The target is an HPt domain-containing protein from unclassified Richelia.

Target sequence: MNLKYRNFRDNINSLPSNIPSSQALLSQIPEYEKIKHTLMGSSFAVMRTIRILHELGYADVDEWSPLLPTSNPEEFESILIRLITV

Starting nanobody, numbered sequentially along the chain: QVQLVESGGGLVQAGGSLRLSCVVSGSISSLYTIGWYRQAPGKQRELVAAILPRDIIIYVDSVKGRFTISKDNAKKTVYLQMNSLKPEDTADYFCNLASWGSSGDNVWGQGTQVTVSS

Backbone model:
């Protein structure tokens, strides 16, 4: 059985003698993850992708780095870092 | 025209510290990324640390906790404080400024050599 929707860890060891539901426990201990997005490609492809993500409402254009050099002179990268809460 | 001049490299024993400086001259756009790259002999250039727009800082994993990037806007200078240096940190270190404008606009400094002996 693959239970995709129940992958959070419970921290039962720090709870009081009353044992609340798993959902109540998770709401008391917020978790977040840092995610680094890297777009790599030609300048046109990277800038177009940034614009599409803006149009979709994911991120503003100026949250991305300018085009950064890579070891390949034909390729550039742009970086966006976000905190993702669960 | 933007110019970048690095300084502060040298020879240091493992476990030691160095601080690199990158002095920026010329006109800079309002949205830019400035950072440090390094290239060891026979290896590809890699990003070490950068200050992204909105002062978001990134590091390559191998230097986290040991290196600190910072800037002084009044002096137009970006620093890389390198602590707990290891022989694998030996490389030419280059400052780079990337800005929004024409696609692929990047300015490089001439580099400063860091050599970490065991």

All structures and binding effects described here are computed predictions, not measurements.

N106D is predicted to make binding much weaker. In the starting design, this CDR3 asparagine hydrogen-bonds to the backbone of target L67 and rests against P69, whereas the variant has no reliable pose. Aspartate is similar in shape but charged and unable to donate a hydrogen bond, which may explain the loss. The starting design remains the current lead.

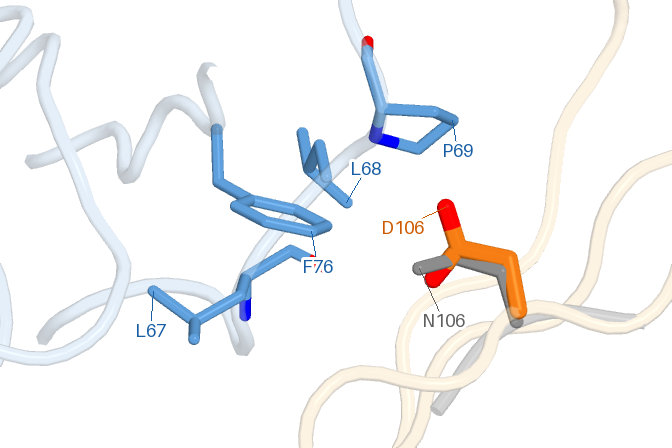
N106D beside target L67, L68, P69 and F76, with the old side chain gray, the new one orange and target residues blue. These views use one predicted model apiece and draw its polar contacts as dashes; the text goes by what most predictions agree on, which may be fewer bonds.

Once L31F is introduced, the nanobody is predicted to bind about as well as before. The CDR1 leucine only grazes target D62 and P66, and phenylalanine packs against both. The extra contact brings no evident benefit, so leucine stays.

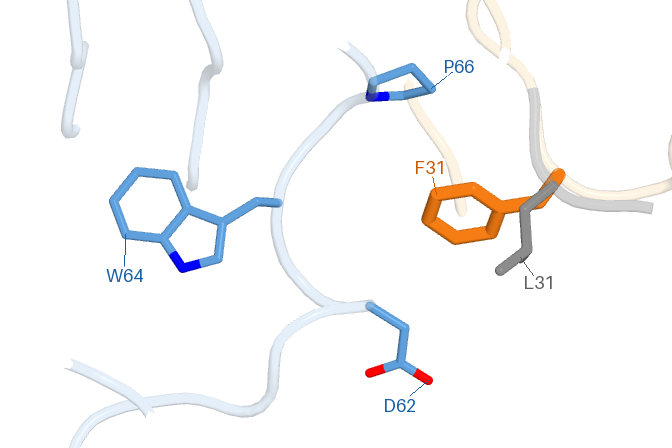
L31F with target D62, W64 and P66.

For R54Y, the predicted binding outlook is strongly negative. This CDR2 arginine forms a salt bridge with target D62, and the tyrosine variant cannot be placed with confidence. A neutral ring probably cannot stand in for a flexible, positive side chain beside an acidic residue.

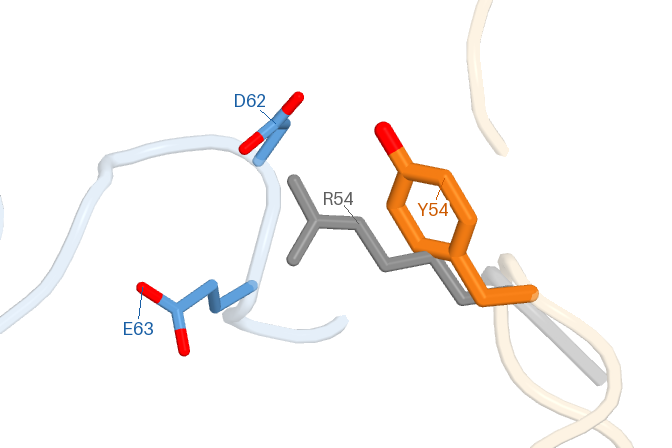
R54Y on the earlier pose, near target D62 and E63.

L52F+I58S+N106D makes predicted binding much weaker. In CDR2, L52 lies against target I79, while I58 brushes I79 and I81. No dependable pose emerges to show what replaces those contacts. N106D is already damaging alone, so this step says little about the other two mutations.

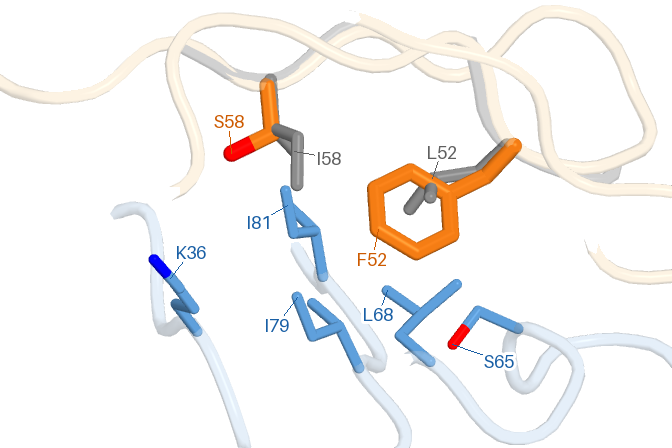
L52F and I58S on the earlier pose, with target K36, S65, L68, I79 and I81.

With S103L, the nanobody becomes a tighter binder in the prediction. The CDR3 serine has no consistent partner, while leucine just reaches target L67. A longer nonpolar side chain plausibly suits that greasy surface, although so light a contact only partly explains the gain. This variant becomes the current lead.

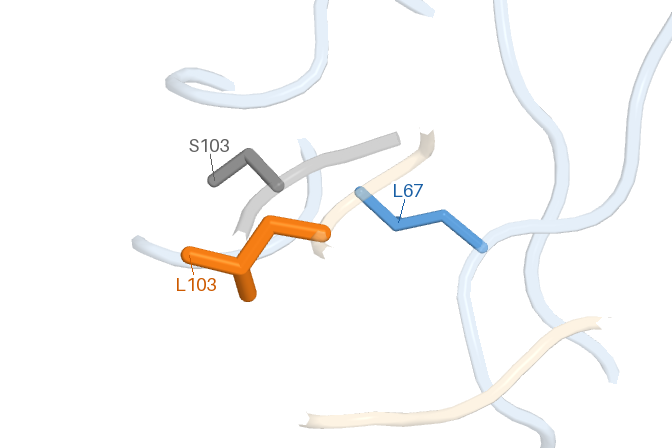
S103L next to target L67.

The computed outlook for S99I is strongly negative. S99, in CDR3, sits at the edge of target P66, and isoleucine leaves the complex without a trustworthy pose. A bulky, branched side chain may disturb the loop beside binder W100, which packs on target S65 and P66. Serine is kept.

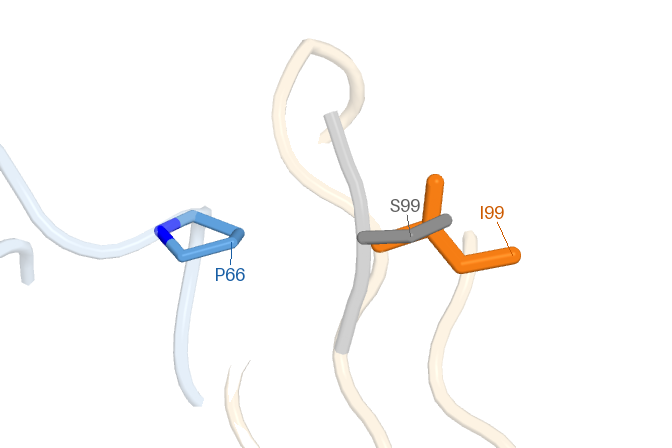
S99I on the earlier pose, near target P66.

I58T is expected to make binding stronger. The CDR2 isoleucine makes only glancing contact with target I79 and I81, whereas threonine hydrogen-bonds to K36 on a target strand. Binder L52 also gains packing against I81. Threonine keeps the branched shape while offering the lysine a polar partner, a likely source of the gain. I58T joins S103L in the current lead.

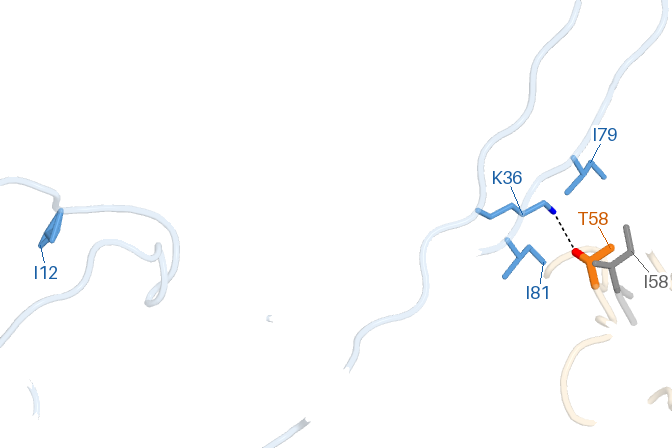
I58T among target I12, K36, I79 and I81.

Once S99I is introduced into this new lead, the nanobody becomes a weaker binder in the model. This time there is a pose to inspect, and isoleucine skims target P66 just as serine does. Binder R54 gains a salt bridge with target E63, and binder W100 gains contact with D62, so the contacts do not explain the decline. The mutation is again left out.

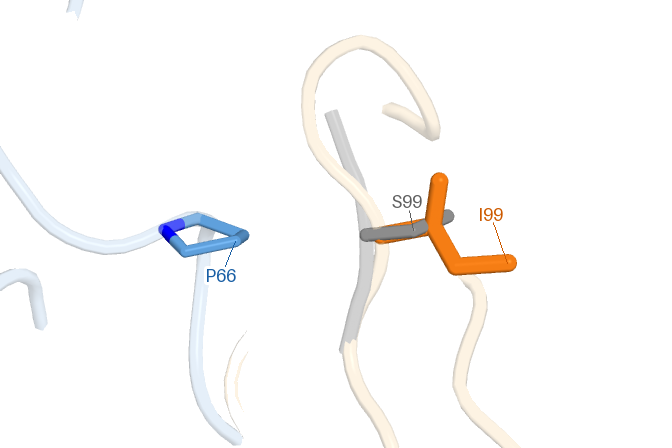
S99I beside target P66.

For L31F+S99V+N106Q, the binding forecast is strongly negative. Binder F31 packs on target D62 as leucine does in the current lead, and V99 still only skims P66. Q106 keeps the contact with target P69 and adds a backbone hydrogen bond to L67 that N106 lacks in this lead. Binder R54 again picks up E63. Nothing here accounts for the drop. Branching at position 99 is a suspect, given S99I, but this step cannot isolate it.

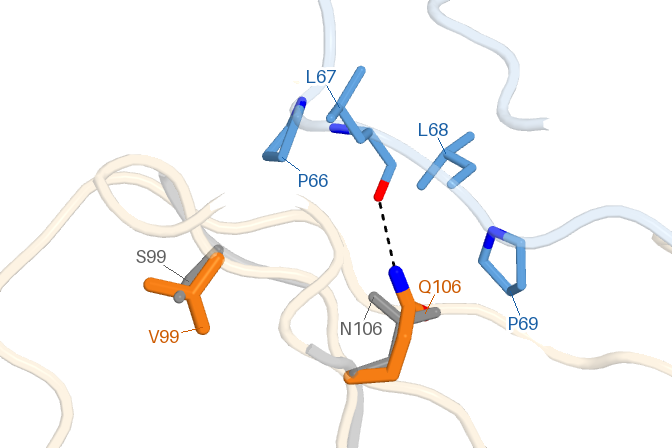
N106Q and S99V with target P66, L67, L68 and P69.

P53E+R54P+N96Y is predicted to make binding far weaker. In the current lead, CDR2 P53 lies along target W64, S65 and P66, R54 engages D62 and E63, and CDR3 N96 rests on P69. The variant has no credible pose. Removing a positive charge and adding a negative one near two target acids could be costly, as could moving the proline or enlarging residue 96.

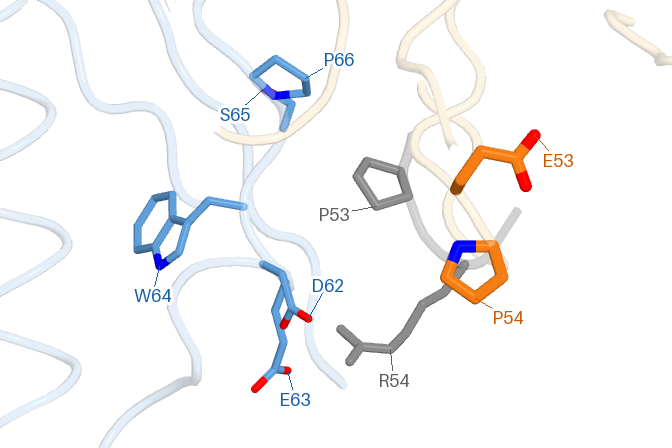
P53E and R54P on the earlier pose, along target D62 through P66.

With L103I, the modelled nanobody becomes a weaker binder. In the current lead, CDR3 L103 packs against M47 on a target helix. Isoleucine keeps that contact and also packs on L67, so lost contact is not the explanation. Branching close to the backbone may suit the loop less well. Leucine stays.

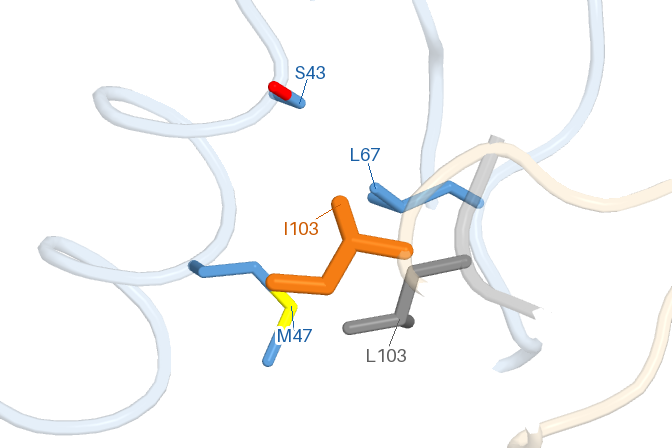
L103I with target S43, M47 and L67.

The predicted outlook for P53L+R54I+Y59R, all in CDR2, is strongly negative. These mutations replace the proline lying along target W64 to P66, the arginine paired with D62, and a tyrosine that grazes K36. No convincing pose remains. Losing R54 could be enough, though placing an arginine near the positive K36 may also hurt.

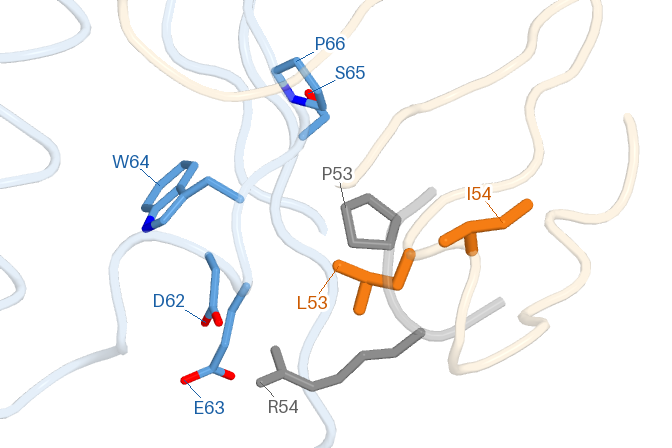
P53L and R54I on the earlier pose, along target D62 through P66.

L31I makes predicted binding essentially no different. Leucine packs on target D62, while isoleucine only brushes D62 and P66. Elsewhere in the binder, R54 gains the E63 salt bridge and W100 loses a hydrogen bond to the backbone of target W64. As with phenylalanine, position 31 seems tolerant, and the current lead is unchanged.

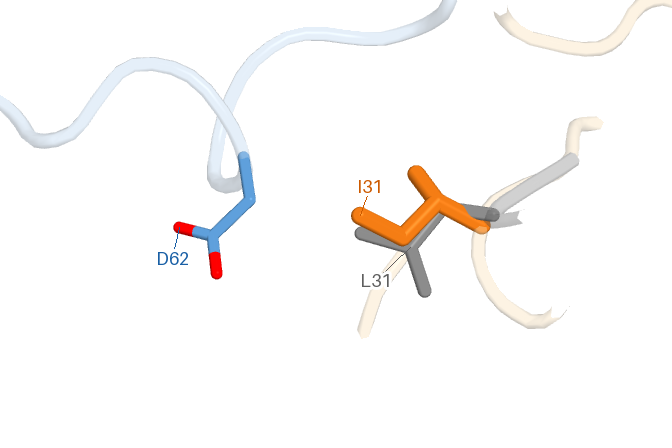
L31I beside target D62.

Once R54Y is introduced into the current lead, the nanobody is expected to be a far weaker binder. The arginine's contacts with target D62 and E63 disappear, and the binder adopts a different pose. Tyrosine now lies against target I19, P20, Q23, K34, I81 and L83, with backbone hydrogen bonds to N18 and K34. These contacts evidently do not compensate, which suggests that arginine helps hold the original orientation.

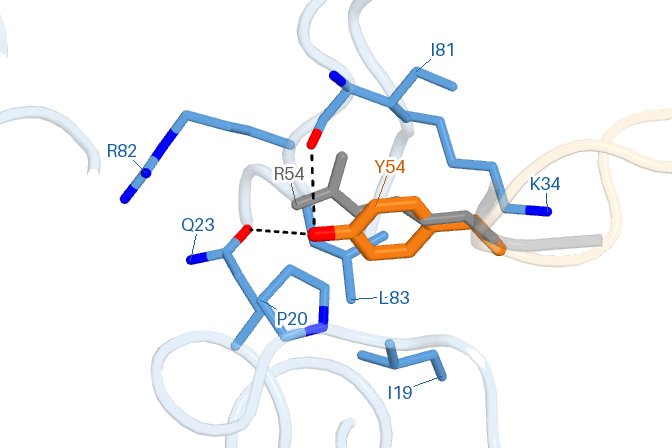
R54Y with target I19, P20, Q23, K34, I81, R82 and L83.

For Y32D+I56E+I57L, the computed binding outlook is positive. In CDR2, E56 keeps isoleucine's packing on target I81 and adds a salt bridge with K34. CDR1 position 32 still only grazes target P66, and CDR2 position 57 only grazes I81. Binder R54 moves its salt bridge from D62 to E63, W100 gains packing on L67, and N106 loses its contact with P69. Glutamate's nonpolar stem and charged tip offer a plausible explanation, but no variant separates the three mutations. All three enter the current lead.

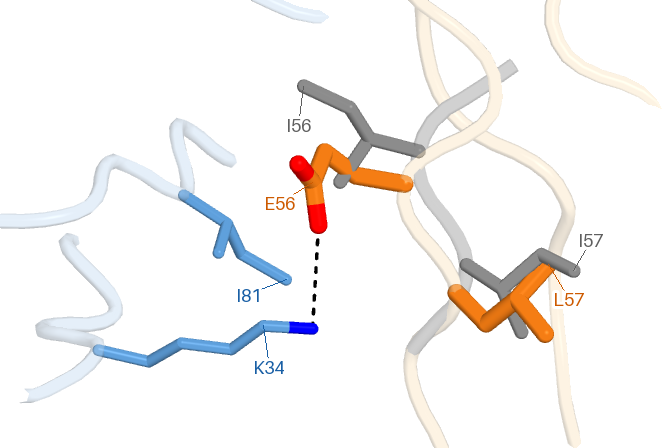
I56E and I57L with target K34 and I81.

A98I is predicted to make binding much weaker. The small CDR3 alanine sits directly against target P66, and the isoleucine variant finds no reliable pose. There is probably too little room for a larger side chain, so alanine is retained.

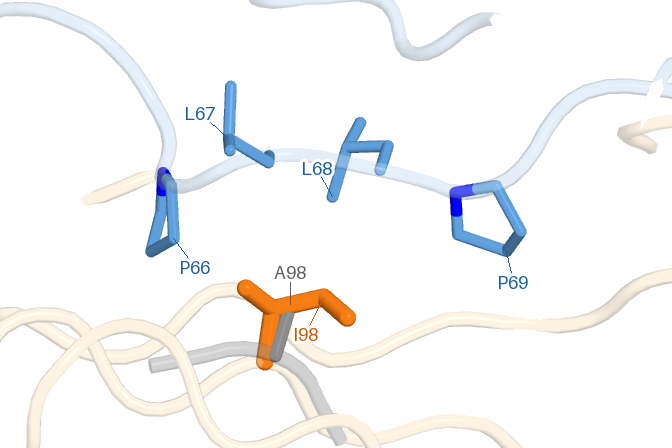
A98I on the earlier pose, against target P66, L67, L68 and P69.

The best design overall carries Y32D+I56E+I57L+I58T+S103L. It has a confidently modelled interface and is predicted to bind far better than the starting nanobody.

Final sequence: QVQLVESGGGLVQAGGSLRLSCVVSGSISSLDTIGWYRQAPGKQRELVAAILPRDELTYVDSVKGRFTISKDNAKKTVYLQMNSLKPEDTADYFCNLASWGSLGDNVWGQGTQVTVSS

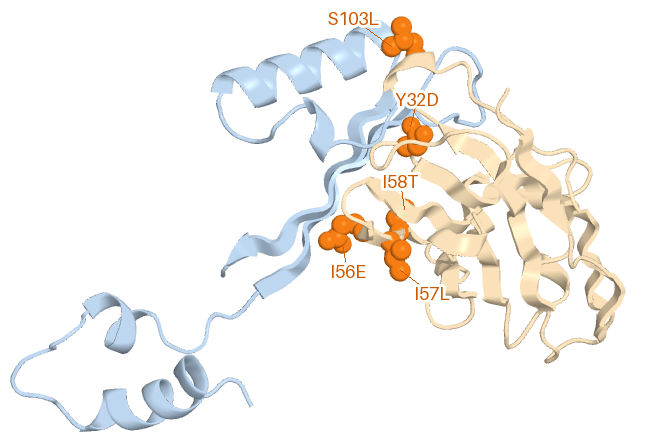
The final complex, with the target pale blue, the binder pale orange and the mutated side chains as orange spheres.

The predictions favor a binder that fits closely along the target loop from W64 to S71. Binder P53, A98 and W100 cover its first part, while T33, Y37, Q44, N96 and W108 pack along the rest. W100, R45 and N106 hydrogen-bond to its backbone. Several of these residues are never varied, so their importance is inferred from the structure alone.

Around that loop, the predictions favor arginine at binder position 54 for target D62 or E63, and leucine at 103 near target M47 and L67. On the target's strands, they favor threonine at binder position 58 to hydrogen-bond with K36, alongside L52 covering I79 and I81. Glutamate at 56 appears to suit target K34, though it is only tested with other mutations.

Binder positions 98 and 99 do best with their small alanine and serine, and 106 with asparagine, while 31 accepts several nonpolar side chains. The changes to avoid are replacing R54, putting aspartate at 106, and adding side chains that branch near the backbone at 98, 99 or 103.